Scientist: The target is the type II secretion system major pseudopilin GspG from Roseimicrobium sp. ORNL1.

Target sequence: MGGVIFVGGSFFTSSIMGKKKESFGEVAQQVLASDKQVFATALDAYRYTAGSYPTTEQGLEALTEKPTTDPVPSRWYPYLPMLPKDPWNQPYKYRYPAVKSKKEYDVYSVGEDGVDGTADDVGNW

Starting minibinder: EEEEEDDDEELKRLIRRLLYRRVKMIAEMADLPGFDISDFDEDDLDDDDLEEIVETAIEIFEEVKDSGNELDYNIVKYNVQVIKYLYEYLQ

Colleague: All structures and binding effects here are computed, not measured.

Scientist: What does R22Y/E88W do to the binder?

Colleague: It is predicted to be deleterious. Originally, binder R22 forms a salt bridge with target D35, while binder E88 only grazes target K19. The mutant cannot be placed reliably, so losing that charge pair is only a possible explanation.

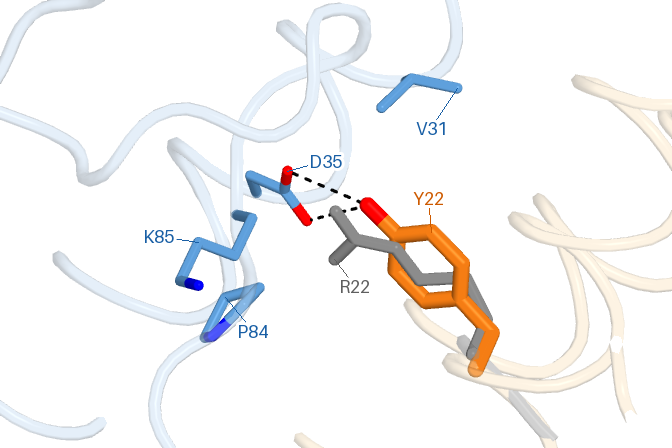
R22Y beside target V31, D35, P84 and K85, with the old side chain gray, the new one orange and target residues blue. Here and below, any dashes link polar atoms that lie close in one sampled model; only those that persist from model to model count as bonds in the text.

Scientist: And E28R/E88D?

Colleague: The predicted effect is positive, and this becomes the parent sequence. Binder E28 lies against target P81, whereas the longer arginine also reaches M82. Binder D88 makes no lasting contact. The extra reach may help, though neither substitution is tested alone.

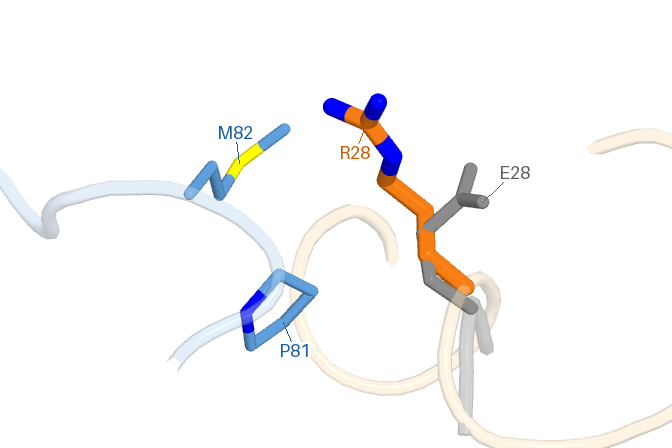
E28R beside target P81 and M82.

Scientist: What about M25R/M29L?

Colleague: That pair is computed to be highly unfavorable. Binder M25 normally nestles against target P81, M82 and P84, and binder M29 also meets that P81. The mutant's placement is uncertain, but putting a charge into this nonpolar patch is plausibly costly.

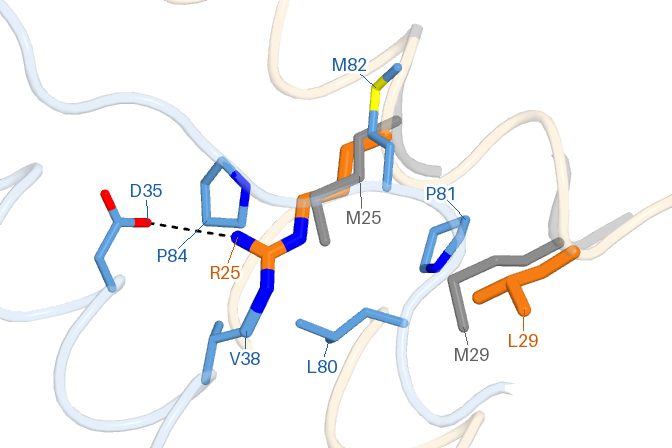
M25R/M29L with target L80, P81, M82 and P84.

Scientist: How does Y78I fare, in helix 3?

Colleague: It is a much better predicted binder and is carried forward. Tyrosine contacts target Q37 and V38 and has a backbone hydrogen bond with S34. Isoleucine packs against all three without that bond. A compact, branched side chain may fit this stretch of target helix better, even though binder Y85 loses its packing against target E22.

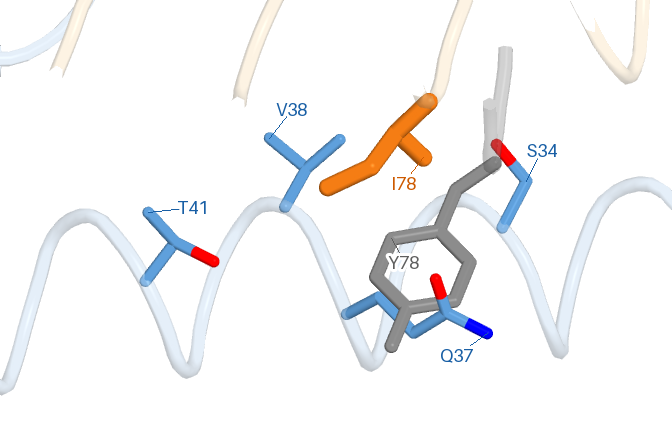
Y78I with target S34, Q37, V38 and T41.

Scientist: And N74L, a turn away?

Colleague: It is predicted to be severely damaging. Asparagine only brushes target T41, while leucine rests against it. That added contact does not explain the result.

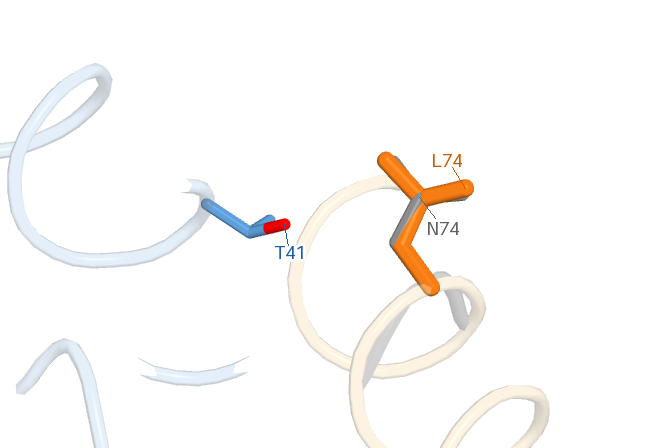
N74L near target T41, with the old binder overlaid on the new pose.

Scientist: What happens with R22Y/M29Q?

Colleague: The predicted effect is strongly negative. Binder Y22 meets target V31 and replaces the D35 salt bridge with a hydrogen bond. Binder Q29 stays against target P81 and adds a hydrogen bond to the Y79 backbone. However, the binder shifts: its L18 leaves target F24 and P87, and its R21 stops packing against target N89. The new bonds apparently fail to compensate.

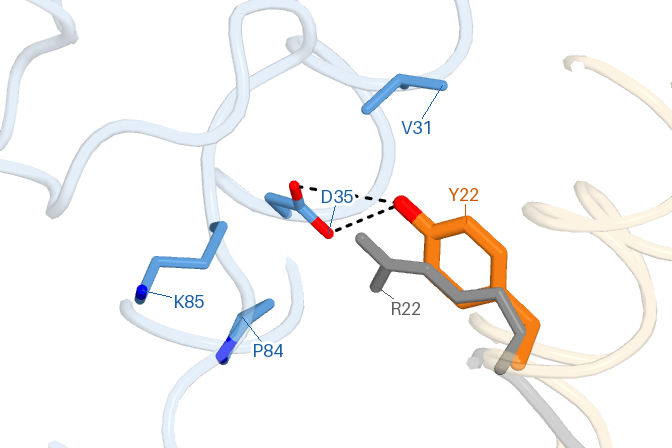
R22Y with target V31, D35, P84 and K85.

Scientist: How about V82K?

Colleague: This mutant is a poorer predicted binder. Valine sits against target V31 and S34. Lysine keeps both and hydrogen-bonds to the side chain and backbone of target Q30. Partly burying its charge may cost more than those bonds return, and binder K12 also ends up near the like-charged target K21.

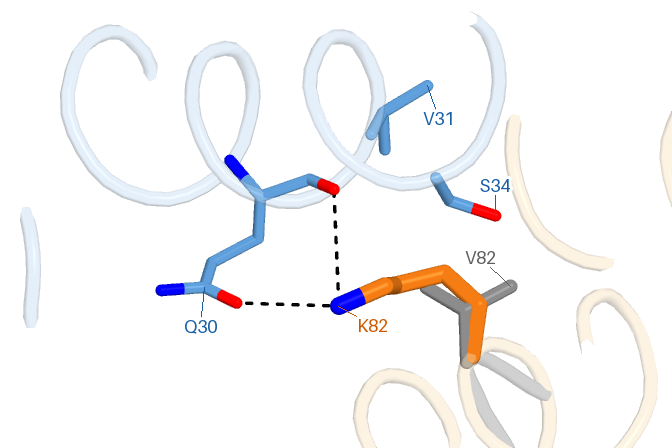
V82K with target Q30, V31 and S34, the old binder overlaid on the new pose.

Scientist: And E3A/R22H?

Colleague: It is computed to be unfavorable. Binder position 3 has no persistent contact either way. The shorter, mostly uncharged histidine only skims target V31, S34 and D35, and binder R21 loses its packing against target N89. Binder Y85 regains packing against target E22, but the missing salt bridge probably matters more.

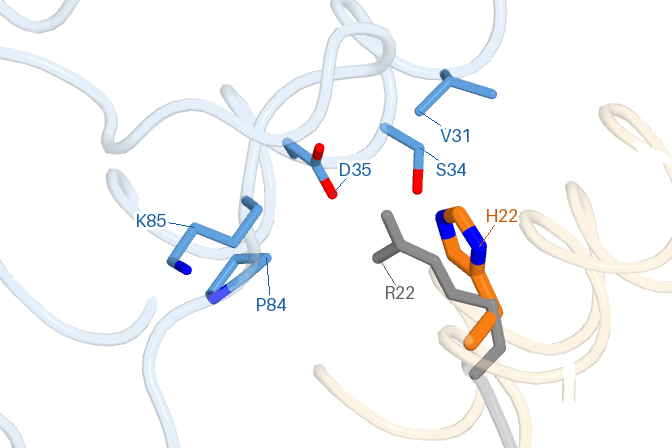
R22H with target V31, S34 and D35.

Scientist: What does L11D/L14I do, early in helix 1?

Colleague: It is predicted to be beneficial and joins the parent sequence. Both positions touch target F24 before and after, but their neighbors rearrange. Binder I15 gains contact with that ring as L18 loses it, and binder D8 forms a salt bridge with target K21. Binder Y85 picks up packing against target E22, while binder R21 gives up packing against target N89. The new charge pair may contribute to the gain.

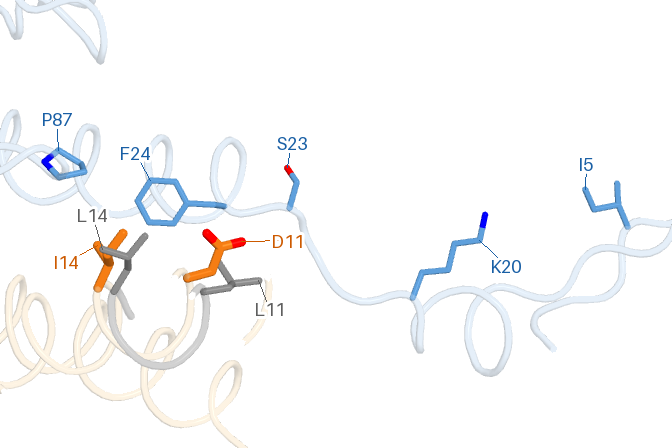
L11D/L14I with target K20, S23, F24 and P87.

Scientist: What about R22F/I78V?

Colleague: That is a far poorer predicted binder. Phenylalanine lies against target V31 and D35 but cannot reproduce arginine's salt bridge, or the hydrogen bond it now makes to the target K85 backbone. The smaller valine no longer reaches target V38, and binder V82 loses target V31. Either substitution could be responsible.

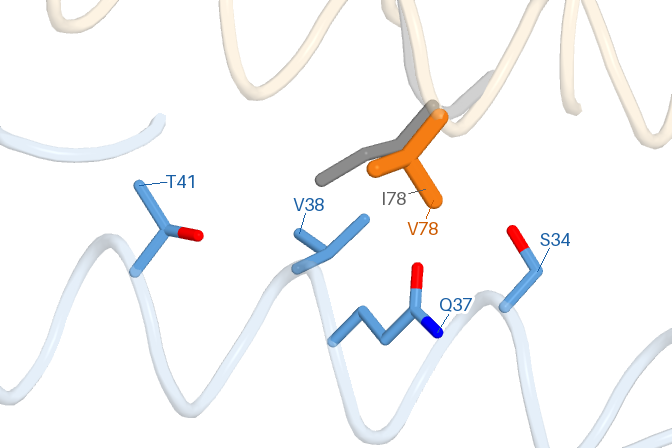
I78V with target S34, Q37, V38 and T41.

Scientist: And K24V/Y85A?

Colleague: It is predicted to be strongly deleterious. Valine scarcely reaches target M82, where lysine rested. Alanine loses tyrosine's hydrogen bond to target E22 and most of its packing across E22, V27 and Q30. The binder shifts, picking up target F6, F11 and L80 but breaking the salt bridge to K21, which suggests that one or both longer side chains help position it.

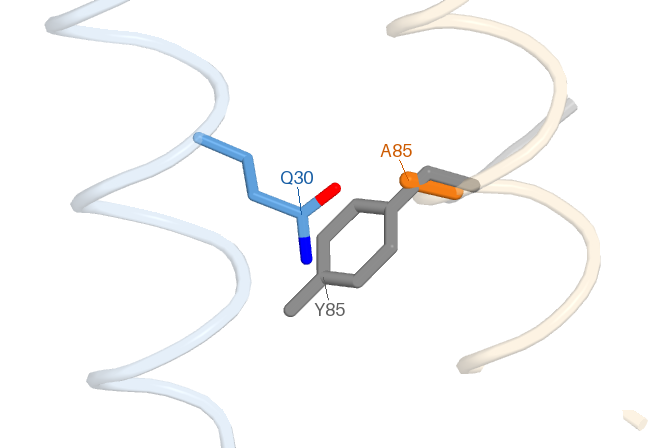
Y85A near target Q30, with the old binder overlaid on the new pose.

Scientist: How does D8E/I14V compare?

Colleague: It is predicted to be neutral, so the parent sequence stays. Glutamate preserves the salt bridge with target K21, and valine still meets target F24. Small changes in length seem acceptable here when the chemistry is conserved.

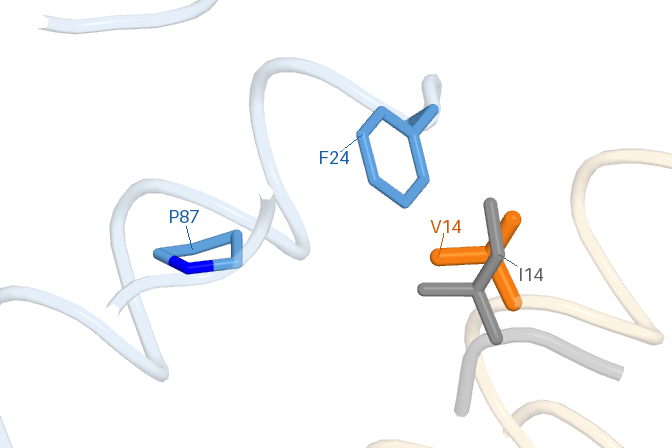
I14V beside target F24 and P87.

Scientist: What does N79W do?

Colleague: It is predicted to be tolerated, without a gain, and is not kept. Asparagine hardly contacts target V38. Tryptophan packs against target V38 and P84 and hydrogen-bonds to D35. Meanwhile binder M25 loses target P81 and binder I75 loses target T41, perhaps cancelling the benefit.

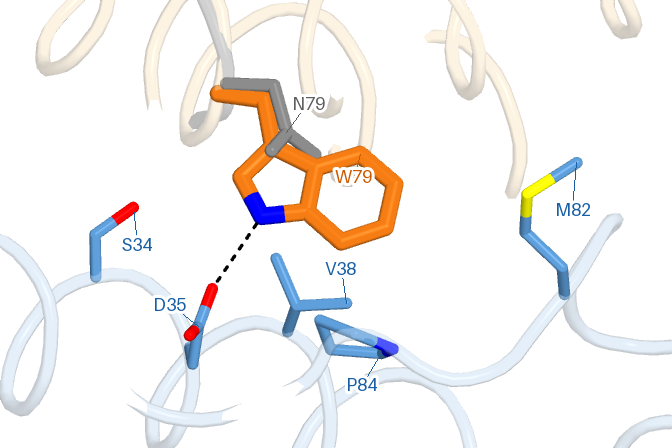
N79W with target D35, V38 and P84.

Scientist: And R28Y/I78M?

Colleague: The pair is computed to be very unfavorable. Tyrosine still covers target P81 and M82 but lacks arginine's hydrogen bond to the P81 backbone. Methionine trades packing against target S34 for a backbone hydrogen bond, much like the original binder Y78, and binder L86 loses target V31. That fits a preference for isoleucine at 78 without isolating it.

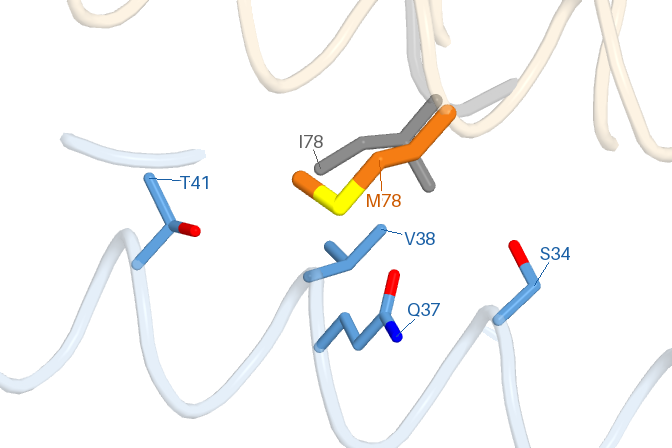
I78M with target S34, Q37, V38 and T41.

Scientist: What about N79G?

Colleague: Predicted binding is essentially unchanged, and asparagine stays. Glycine gives up only a glancing contact with target V38, so this side chain seems to contribute little.

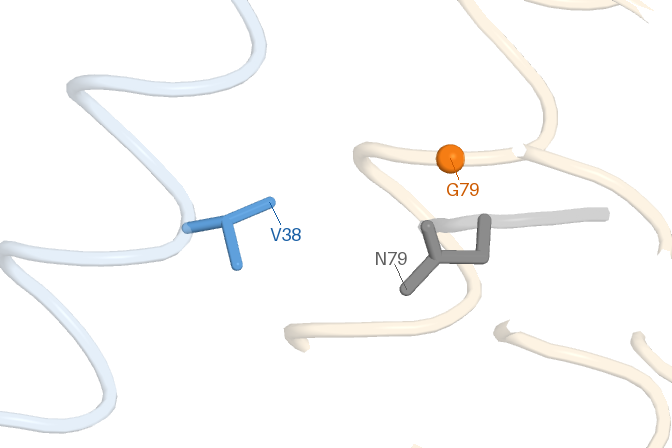
N79G near target V38.

Scientist: How does I75V/Y85W fare?

Colleague: Its predicted effect is sharply negative. Isoleucine spans target V38, T41 and L80, whereas valine retains only L80. Tryptophan keeps target Q30 but loses V27 and E22, including the hydrogen bond. The binder moves, separating its D8 from target K21 and its L71 from target A45. Similar chemistry may not suffice where shape matters.

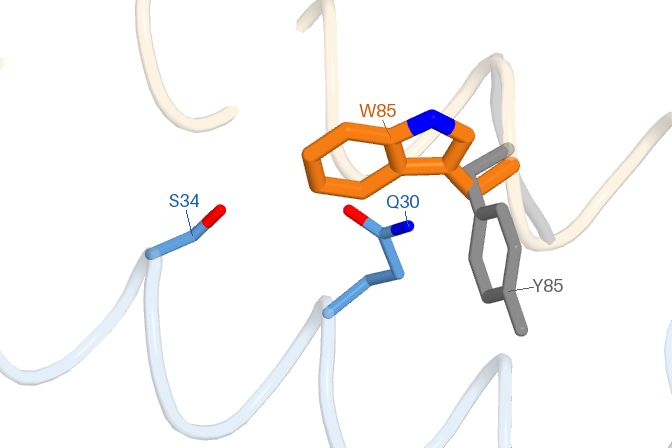
Y85W with target Q30 and S34, the old binder overlaid on the new pose.

Scientist: And I15W/R22Y?

Colleague: This mutant is predicted to be neutral and is not adopted. Tryptophan keeps isoleucine's contacts with target F24 and V27 and extends to A28, V31 and P87. Tyrosine hydrogen-bonds to target D35, giving up the salt bridge and the bond to the K85 backbone. Since the other mutants replacing binder R22 fare worse, the broader packing may be offsetting a loss.

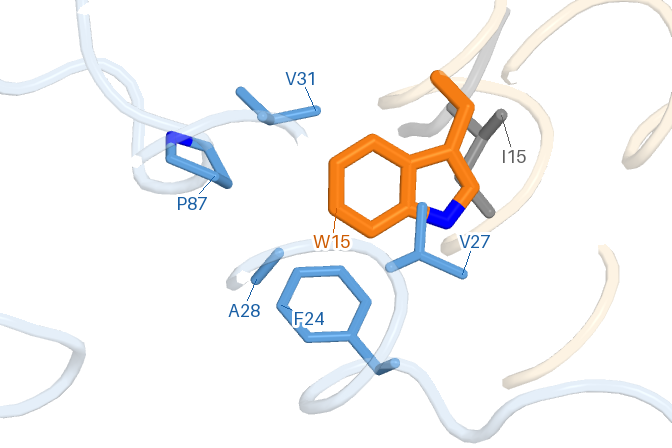
I15W with target F24, V27, A28, V31 and P87.

Scientist: What happens with D11L, restoring the starting residue?

Colleague: It is predicted to be very damaging. Either side chain touches target F24, but with leucine, binder L18 loses target P87, binder R22 loses its bond to target K85, and binder L86 loses target V31. Aspartate is thus favored in this background, perhaps through how it seats the whole binder.

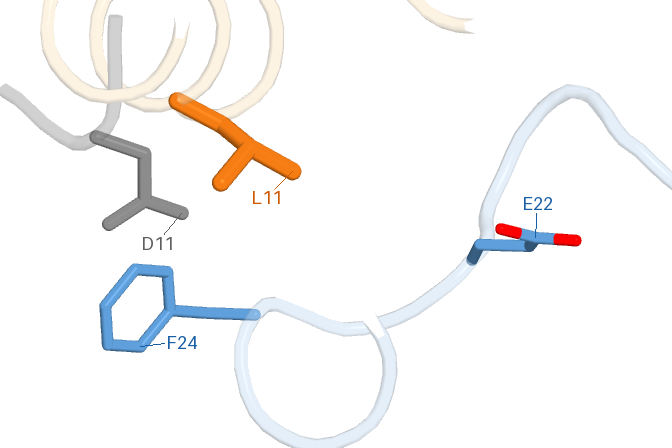
D11L beside target E22 and F24.

Scientist: And I75D?

Colleague: It is computed to be strongly unfavorable. No dependable bound arrangement emerges, so the new contacts are unknown. Isoleucine sits among target V38, T41 and L80, a largely nonpolar site where a carboxylate would probably shed water without finding a charged partner.

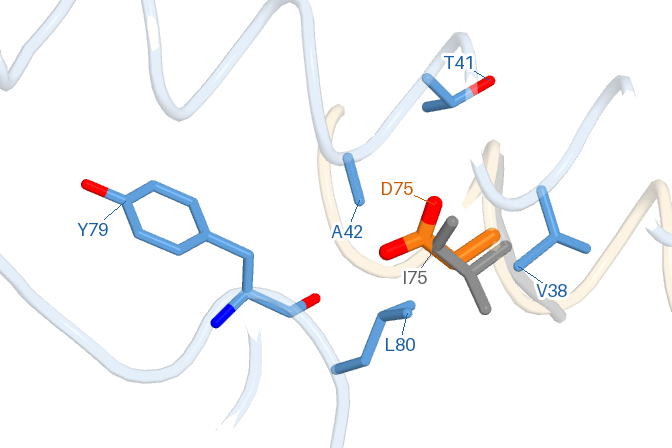
I75D with target V38, T41 and L80, the mutant overlaid on the earlier design's pose.

Scientist: Which design is best overall?

Colleague: The one carrying L11D/L14I/E28R/Y78I/E88D. It is a far better predicted binder than the start, with a confidently modelled interface.

Final sequence: EEEEEDDDEEDKRIIRRLLYRRVKMIARMADLPGFDISDFDEDDLDDDDLEEIVETAIEIFEEVKDSGNELDYNIVKINVQVIKYLYDYLQ

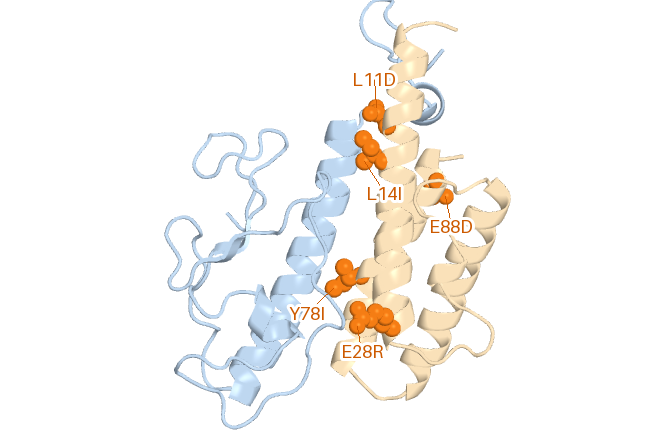
The final complex, with the target pale blue, the binder pale orange and side chains differing from the start as orange spheres.

Scientist: So what does this target want from a binder?

Colleague: Along binder helix 3, the predictions favor closely fitting nonpolar side chains: I75 against target V38, T41 and L80, I78 against target S34, Q37 and V38, and V82 against target V31. Isoleucine at 78 gives the clearest single gain. Binder Y85 adds packing and a hydrogen bond to target E22, though it is only changed in pairs. Binder L71 and Y89 flank this row but are untested.

On binder helix 1, they favor an acid at 8 facing target K21, aspartate at 11, and nonpolar residues at 14 and 15 around target F24. Paired substitutions also point to arginine at 22 for target D35, and to methionines at 25 and 29 with arginine at 28 for the target loop around P81.

The predictions argue against charges at binder 75, 82 and probably 25, and against leucine at 11 or 74. Binder position 79 accepts both glycine and tryptophan. Added contacts alone do not ensure better predicted binding, so avoid gaining them at the expense of those that both helices already make.